# Side-chain replacements in a minibinder against a Deinococcus phage-related protein

The target was a phage-related protein from Deinococcus, possibly just one domain of it. Its site comprised a loop rich in glycine and alanine, the neighboring strands and a charged helix.

Target sequence: MSDRELLWVGSSKQALLDMPEEVRREFGFVLRAVQQGQEHPSIKTWTGAAGVYEIRVNDPDSTYRTVYVANLPDAIYVLHAFQKKSMKGIKTSQRDKDMVRDGLGAARDHSRQVMAARATQAAPKRKEKKK

Starting binder, 94 residues: MEVDEEYLELAARERFQLLQSGEADEEEVIEGMIWNLILELGVPKELREEVAKESEKFAKGVKFSSEEEILEFLRKLAEFQRKFLEEKLKELAQ

Structure prediction before any mutation:
Amino acid sequence: MSDRELLWVGSSKQALLDMPEEVRREFGFVLRAVQQGQEHPSIKTWTGAAGVYEIRVNDPDSTYRTVYVANLPDAIYVLHAFQKKSMKGIKTSQRDKDMVRDGLGAARDHSRQVMAARATQAAPKRKEKKK
Amino acid sequence: MEVDEEYLELAARERFQLLQSGEADEEEVIEGMIWNLILELGVPKELREEVAKESEKFAKGVKFSSEEEILEFLRKLAEFQRKFLEEKLKELAQ
């Protein structure tokens, strides 16, 4: 059992780095669990698209902080990360949903390219110059 | 434009589990499925909203009582989206 590679889509890494240090450590711990195939209570299936998981860390200041990941054949992809002040009854905004879906599209495109490349590496054709 | 059957099976299972747990209603499940297929089919970004709107009309009023019904609907929806995209691409080539 080896750790899965972790890849970052768009500005998702910077969005996480902009969070407070203690929050980054909490997300880092959960992301490591995802890379190792471990369950964690902070991980939930996202309703906006299958194969996407939501990691949420709340704090007493009523700031919601969320990271979205996809577990694809080649790697774990961090699709989107954000933080926002909690307001009672507020759901994930349409803008955030669109960002997650854009990220998923990019991640799936990249994953398909990686998997296609791995398939051709298994049976290389005569492409090298002779002699 | 090919649809990965294993991905459809995953989507059907996850979507049905959301309905059974009450974490999502049928409209939310259908929205997620529409976007799963838009991305799986590789719909160009500038056409995604249009495909989504037509998919919403196609899916209006649909209900599911089993994982198999969701899987079968996913297959029909994928074919709908593929045909619509192919027609749009032919129009742009003219």
């Amino acid at each position: 059992m080896s750790d899965r590679e972790l890849l970052w889509v768009g500005s998702s890494k910077q969005a996480l780095l902009d969070m407070p240090e203690e929050v980054r450590r909490e997300f880092g711990f959960v992301l490591r669990a995802v890379q190792q195939g471990q369950e964690h209570p902070s991980i939930k299936t996202w309703t906006g698209a299958a194969g996407v998981y939501e990691i949420r860390v709340n704090d007493p200041d009523s700031t919601y902080r969320t990271v979205y990941v996809a577990n694809l054949p080649d790697a774990i992809y961090v699709l989107h990360a954000f933080q926002k002040k909690s307001m009672k009854g507020i759901k994930t905004s349409q803008r955030d949903k669109d960002m997650v879906r854009d990220g998923l599209g990019a991640a799936r495109d990249h994953s398909r390219q990686v998997m296609a490349a791995r398939a051709t590496q298994a049976a290389p054709k005569r492409k090298e110059k002779k002699k | 434009m090919e649809v990965d059957e294993e991905y459809l099976e995953l989507a059907a299972r996850e979507r049905f589990q959301l309905l059974q747990s009450g974490e999502a209603d049928e409209e939310e499940v259908i929205e997620g499925m529409i976007w799963n297929l838009i991305l799986e089919l590789g719909v160009p970004k500038e056409l995604r909203e249009e495909v989504a709107k037509e998919s919403e009309k196609f899916a209006k009023g649909v209900k599911f009582s089993s994982e198999e019904e969701i899987l079968e609907f996913l297959r029909k929806l994928a074919e709908f989206q593929r045909k619509f995209l192919e027609e749009k691409l032919k129009e742009l080539a003219q």

The binder initially set its first two helices against the target's loop around Thr47 to Gly51 and the helix carrying Arg101 and Arg108. Nothing was measured in a lab; all structures and outcomes were computed. Each candidate was made from the best design so far, called the baseline, and compared with it. Replaced residues always belong to the binder, and their contact partners to the target.

## p.Leu10Ser/p.Arg15Glu

The predicted outcome of p.Leu10Ser/p.Arg15Glu for target engagement was a loss. Leu10 had grazed Gly51, while Arg15 had hydrogen-bonded to the backbone of Trp46 and Thr47. Glutamate cannot donate such bonds, a possible cause, but the candidate had no reliable pose to inspect.

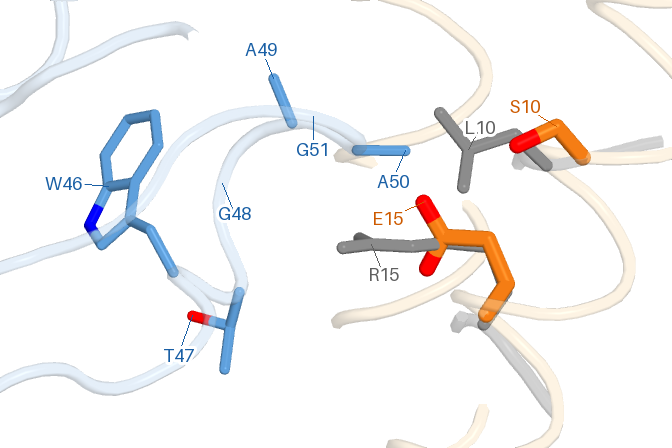
p.Leu10Ser/p.Arg15Glu overlaid on the earlier pose, with old side chains gray, new ones orange and target residues Trp46 to Gly51 blue. Here and below, any dashes link polar atoms that lie close in one sampled model; some don't hold up in repeat predictions, and the text doesn't count them.

## p.Glu14Tyr/p.Glu23Trp

The binder bearing p.Glu14Tyr/p.Glu23Trp was predicted to engage less tightly than the baseline. Glu14 had hydrogen-bonded to Tyr53 and the Gly51 backbone; Glu23, in a binder loop, had only brushed Thr47. Tyrosine may have been too bulky for the first spot, though the pose was uncertain.

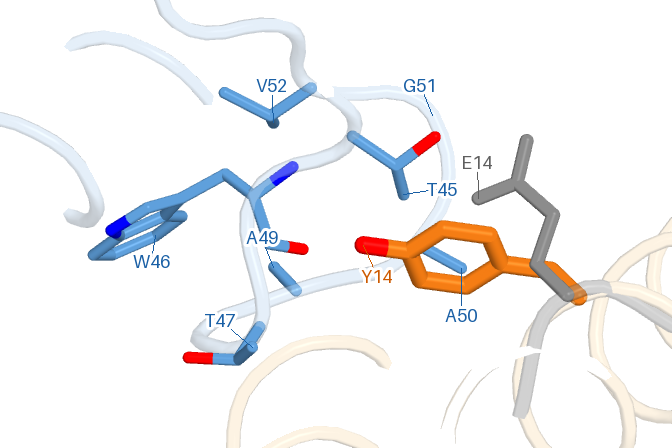
p.Glu14Tyr overlaid on the earlier pose, near target Ala50 and Gly51.

## p.Leu18Ile

Checked in silico, p.Leu18Ile looked like a downgrade. Leu18, on the first helix, had rested against Thr47, and the isoleucine version could not be placed with confidence. The two residues are isomers, so side-chain shape or leucine's greater preference for helices probably mattered.

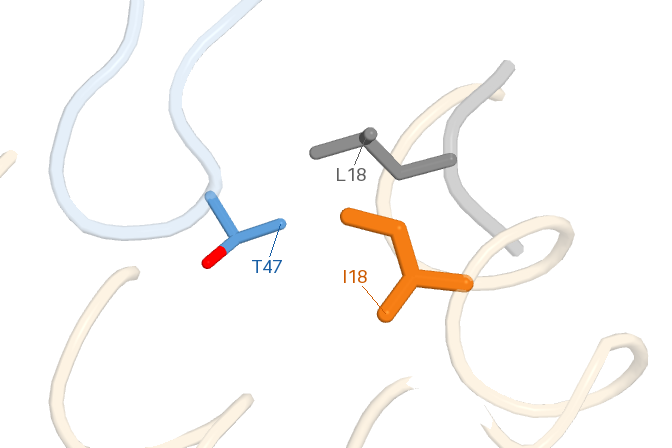
p.Leu18Ile beside target Thr47.

## p.Asn36Arg/p.Leu39Gln

For p.Asn36Arg/p.Leu39Gln, the computed outcome was a loss. On the second helix, Asn36 had bonded to the Ala50 backbone and Leu39 had leaned on Leu104. No dependable pose emerged. Arginine could have been repelled by the target's nearby arginines, or glutamine could have spoiled a hydrophobic contact.

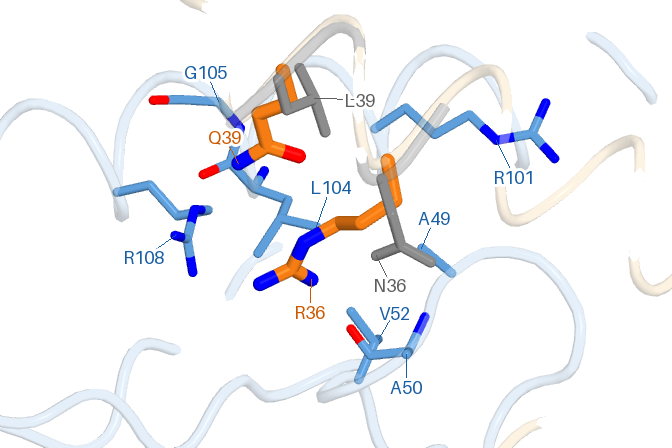
p.Asn36Arg/p.Leu39Gln overlaid on the earlier pose, with target Ala50, Arg101, Leu104 and Arg108.

## p.Arg15Asn/p.Leu39Phe

With p.Arg15Asn/p.Leu39Phe, the binder was predicted to engage more tightly, and it became the baseline. Asn15 bonded to the backbone of Gly48 and Ala49 instead of Trp46 and Thr47. Phe39 lay across Asp98, Arg101 and Asp102, where leucine had touched Leu104.

Elsewhere, binder Tyr7 and Leu10 settled against Ala50 and binder Met33 against Gly48, while binder Asn36 lost hold of Ala50. A broad ring plausibly suited the flat arginine group and the carbon stems of these charged side chains, but neither replacement was tested alone.

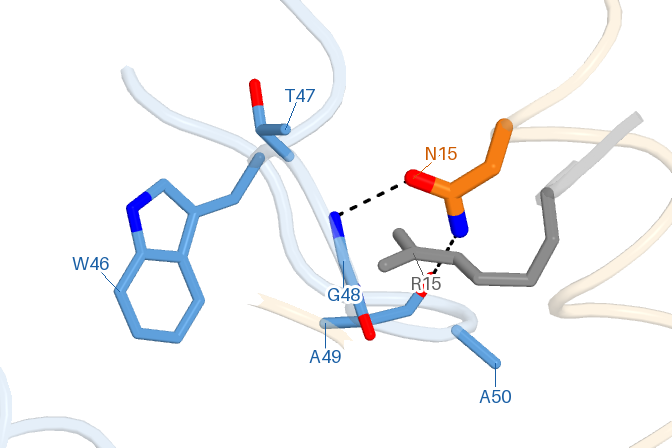
p.Arg15Asn beside target Trp46 to Ala50.

## p.Glu23Ile/p.Ala24Ser

In silico, p.Glu23Ile/p.Ala24Ser looked like a major downgrade. In this baseline, Glu23 had formed a salt bridge with Lys44, and its loop neighbor Ala24 had skimmed Thr47. Isoleucine could not keep that charge pair, which may have contributed, although the new arrangement was unresolved.

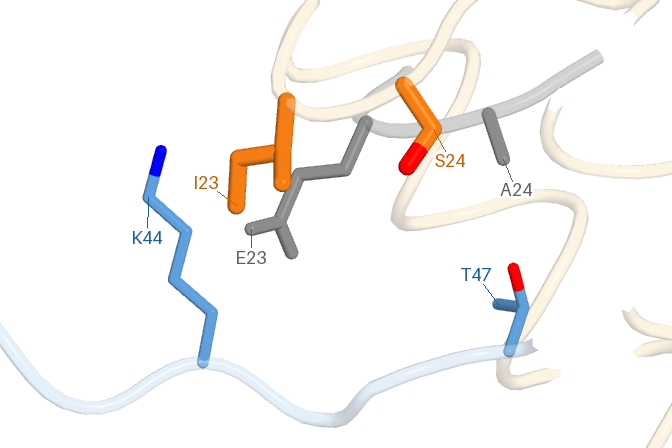
p.Glu23Ile/p.Ala24Ser with target Lys44 and Thr47.

## p.Leu10Thr/p.Glu40Tyr

The modelled result of p.Leu10Thr/p.Glu40Tyr was a large loss. Leu10 had covered Ala50, and Glu40 had paired with Arg108. The candidate gave up both a hydrophobic side chain and a complementary charge, and without a trustworthy pose I could not separate their effects.

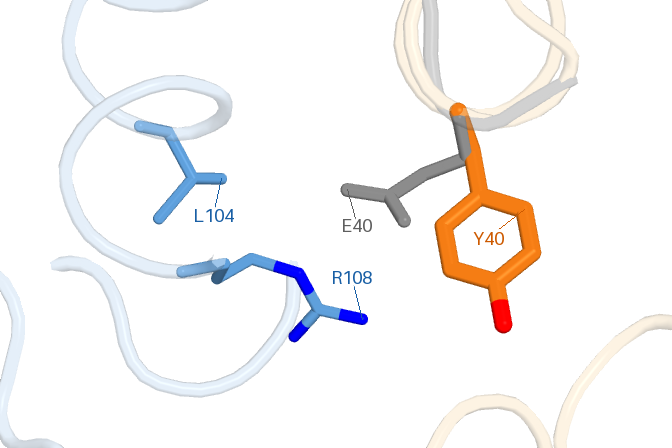
p.Glu40Tyr overlaid on the earlier pose, with target Leu104 and Arg108.

## p.Leu10Val/p.Glu14Lys

The binder carrying p.Leu10Val/p.Glu14Lys was expected to engage far less tightly than the baseline. Both original residues had touched Ala50, and Glu14 had also bonded to Gly51 and Tyr53. Valine is shorter than leucine, and lysine cannot accept a backbone hydrogen bond. Either might explain the lack of a settled pose.

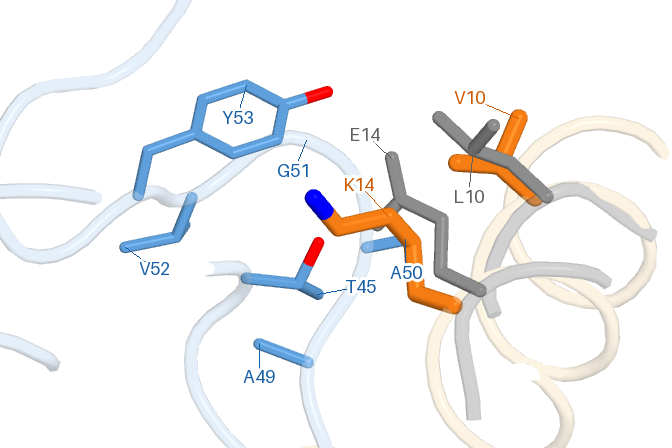
p.Leu10Val/p.Glu14Lys overlaid on the earlier pose, with target Ala50, Gly51 and Tyr53.

## p.Asp4Pro/p.Asn36Gln

Checked computationally, p.Asp4Pro/p.Asn36Gln looked like a major upgrade, and both replacements were carried forward. Asn36 had bonded to Arg101 and the Gly48 backbone. Gln36 instead lay against Ala49 and Ala50 and bonded to the Ala50 backbone. Meanwhile, binder Asn15 let go of Gly48, and binder Glu14 left Thr45.

Glutamine's extra carbon may have positioned its amide better. Neither residue at position 4 made a lasting target contact, but proline could have steadied the start of the first helix, so the credit stayed with the pair.

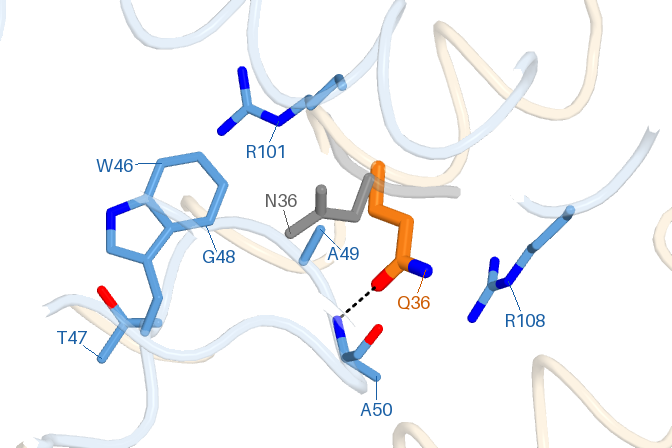
p.Asn36Gln with target Gly48, Ala49, Ala50 and Arg101.

## p.Tyr7Phe

The predicted effect of p.Tyr7Phe on engagement was a large loss. Tyr7 had laid its ring against Arg108 and hydrogen-bonded to Arg112. Phenylalanine lacks only the hydroxyl, yet it left the pose in doubt, suggesting that this polar tip helped anchor the first helix.

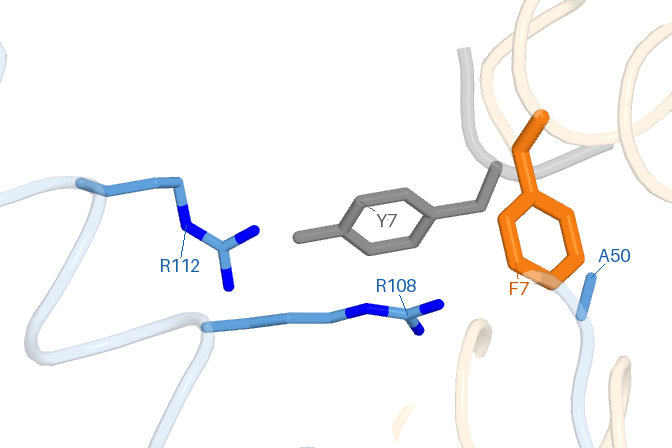
p.Tyr7Phe with target Ala50, Arg108 and Arg112.

## p.Leu10Phe/p.Leu18Met

The p.Leu10Phe/p.Leu18Met binder was modelled as engaging much less tightly than the baseline. Leu10 had sat against Ala50, and Leu18 against Thr45 and Thr47. Both replacements were hydrophobic, so greasiness alone apparently was not enough, though no reliable pose showed which one fitted poorly.

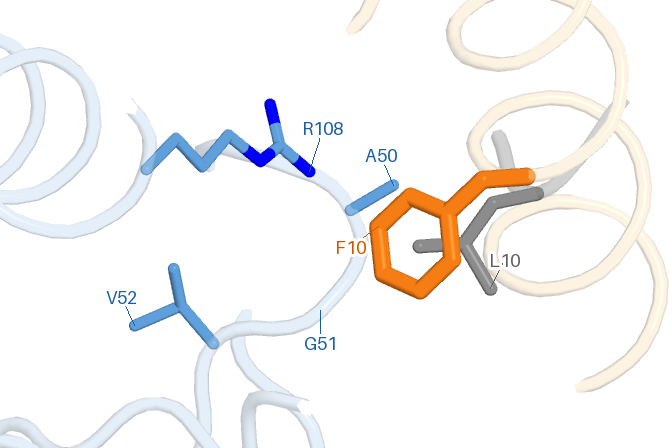
p.Leu10Phe overlaid on the earlier pose, near target Ala50 and Gly51.

## p.Leu18Ser/p.Glu28Leu

On the computer, p.Leu18Ser/p.Glu28Leu looked like a steep downgrade. Leu18 had spanned Thr45 and Thr47, whereas Glu28, on the second helix, had hardly reached Thr47. Serine was probably too small to cover both threonines, but the placement was uncertain and the second replacement may have contributed.

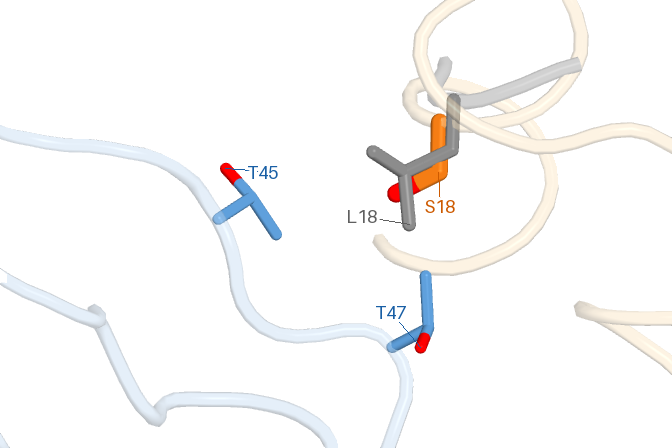
p.Leu18Ser overlaid on the earlier pose, with target Thr45 and Thr47.

## p.Asn15Arg

The computed outcome of p.Asn15Arg was an improvement, making this candidate the baseline. Asn15 no longer had a consistent target contact. The restored arginine lay along Thr47 and hydrogen-bonded to its backbone, presumably thanks to its longer reach. That hinted that Phe39 had driven the earlier paired gain, although the surroundings had changed since.

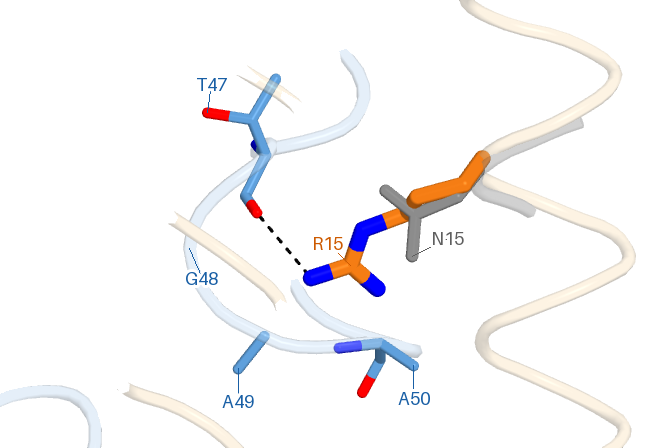
p.Asn15Arg beside target Thr47 to Ala50.

## p.Glu14Ser/p.Leu18Asp

Bearing p.Glu14Ser/p.Leu18Asp, the binder was predicted to engage far less tightly. Glu14 had touched Ala50 and bonded to the Gly51 backbone, and Leu18 had covered Thr45 and Thr47. The pose was unresolved, but serine likely fell short of Gly51, and aspartate put a charge in place of a hydrophobic contact.

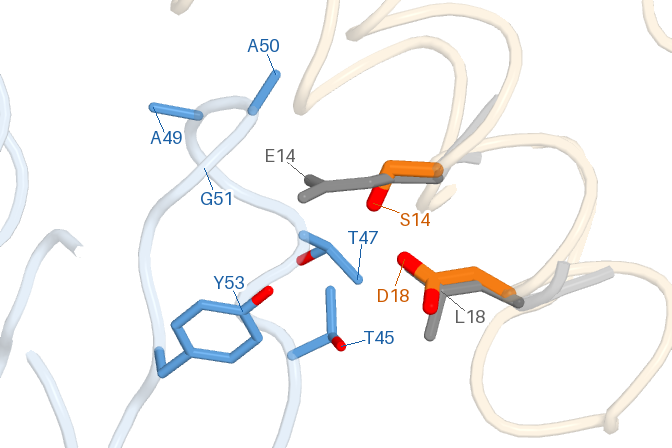
p.Glu14Ser/p.Leu18Asp with target Thr45, Thr47, Ala50 and Gly51.

## p.Tyr7Phe/p.Gln36Met

Checked in silico, p.Tyr7Phe/p.Gln36Met looked like a big downgrade. Phe7 still met Arg108 but lacked tyrosine's bond to Arg112. Met36 touched Ala49 and Ala50 without glutamine's backbone bond. Binder Arg15 gained a bond to Trp46, while binder Phe39 left Asp98. Packing apparently could not replace the lost hydrogen bonds, but p.Tyr7Phe had been costly alone, so methionine's share was unclear.

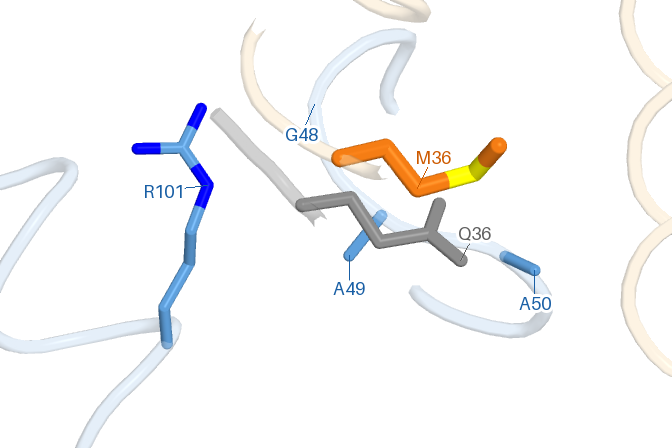
p.Gln36Met with target Gly48, Ala49, Ala50 and Arg101.

## p.Leu10Glu/p.Glu14Tyr

For engagement, the predicted result of p.Leu10Glu/p.Glu14Tyr was a heavy loss. Leu10 and Glu14 had both touched Ala50, with Glu14 also bonding to Gly51. A charge beside the alanine or a ring against the loop backbone could each have interfered; the model offered no firm pose.

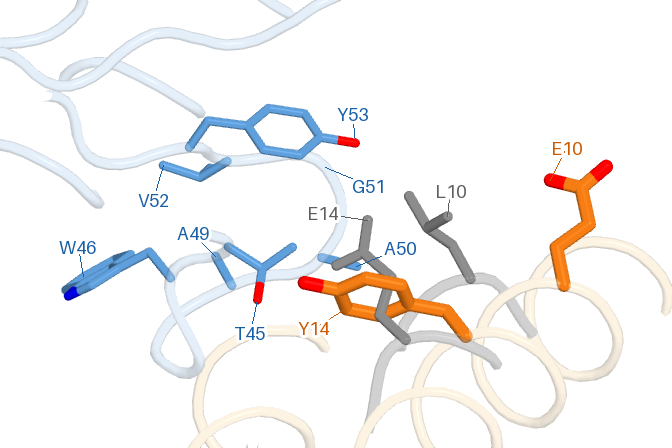
p.Leu10Glu/p.Glu14Tyr near target Ala50, Gly51 and Tyr53.

## p.Glu14Asn

The p.Glu14Asn binder was computed to engage much less tightly than the baseline. Asn14 kept the Ala50 contact but lost the bond to the Gly51 backbone. Binder Leu10 also came off Ala50, though binder Arg15 gained a bond to Trp46. This single replacement suggested that glutamate's length, its charge or both were needed.

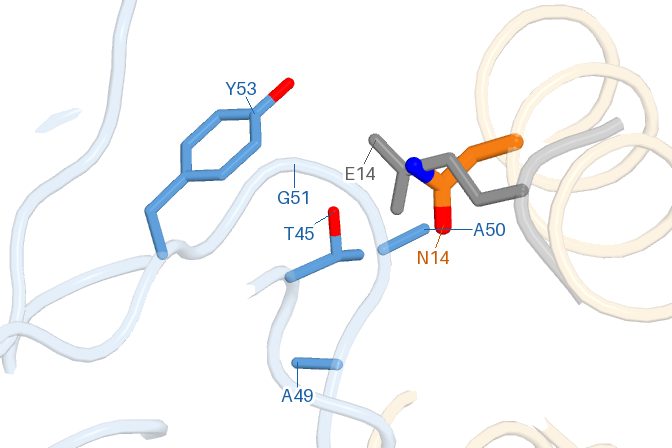
p.Glu14Asn with target Ala50, Gly51 and Tyr53.

## p.Arg15Leu/p.Phe39Arg

In the model, p.Arg15Leu/p.Phe39Arg looked like a downgrade. Leu15 touched Thr47 without arginine's backbone bond. Arg39 kept phenylalanine's contact with Arg101 and formed salt bridges with Asp98 and Asp102. Binder Glu31 paired with Lys97, and binder Tyr7 traded its Arg112 bond for one to Ala50. The new charge pairs evidently did not offset the losses, perhaps because exposed salt bridges compete with water.

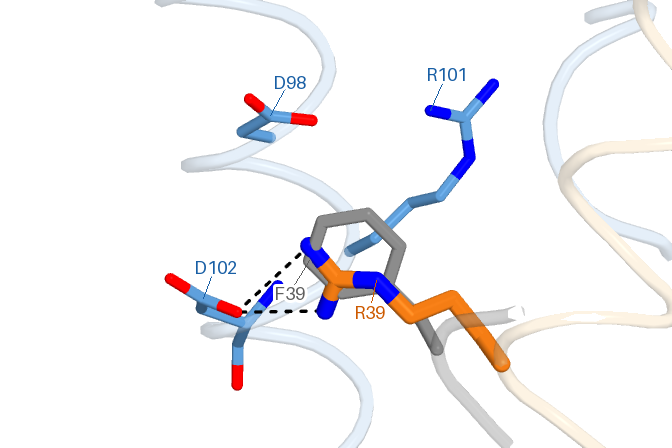
p.Phe39Arg with target Asp98, Arg101 and Asp102.

## p.Tyr7Phe/p.Arg15Ser

The expected outcome of p.Tyr7Phe/p.Arg15Ser was a large loss, with no convincing pose. Tyr7 had bonded to Arg112, and Arg15 to the Thr47 backbone. Serine was probably too short to do the same, but the missing tyrosine hydroxyl could have explained the result by itself.

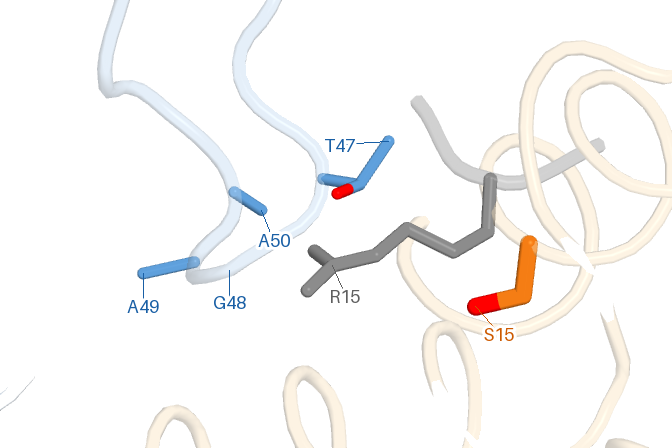
p.Arg15Ser beside target Thr47 to Ala50.

## What the predictions favored for this target

The best design was the baseline reached with p.Asn15Arg, which differed from the start by p.Asp4Pro/p.Asn36Gln/p.Leu39Phe. It was predicted to engage far better than the starting binder, with a confidently modelled interface.

Final sequence: MEVPEEYLELAARERFQLLQSGEADEEEVIEGMIWQLIFELGVPKELREEVAKESEKFAKGVKFSSEEEILEFLRKLAEFQRKFLEEKLKELAQ

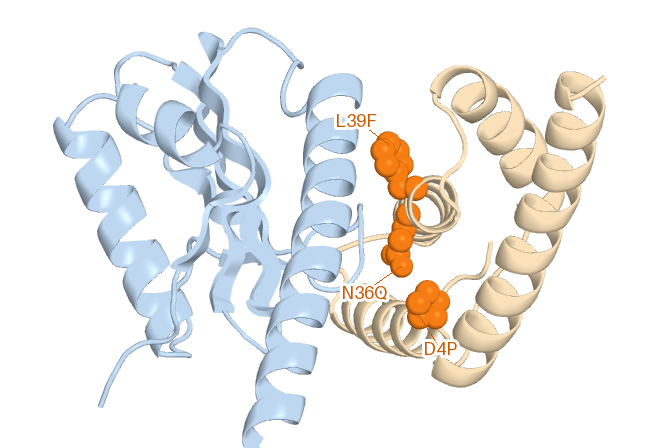
The final complex, with the target pale blue, the binder pale orange and side chains that differ from the start as orange spheres.

At the target's loop, the predictions favored long polar side chains able to reach exposed backbone: binder Glu14 to Gly51, Arg15 to Thr47 and Gln36 to Ala50. Beside these they favored leucines, with binder Leu10 against Ala50 and Leu18 against Thr45 and Thr47.

At the target's charged helix, they favored aromatic rings and an acid. Binder Tyr7 lay against Arg108 and bonded to Arg112, Phe39 covered Asp98, Arg101 and Asp102, and Glu40 paired with Arg108. Binder Trp35 also rested on Arg101 but was never varied. Support for positions 10, 36, 39 and 40, and for Pro4 away from the interface, came only from paired replacements.

The clearest things to avoid, by these predictions, were removing the hydroxyl at binder position 7, swapping the acid at 14 for a shorter amide and putting isoleucine at 18. Even conservative replacements were costly there, and added salt bridges elsewhere did not guarantee tighter predicted binding.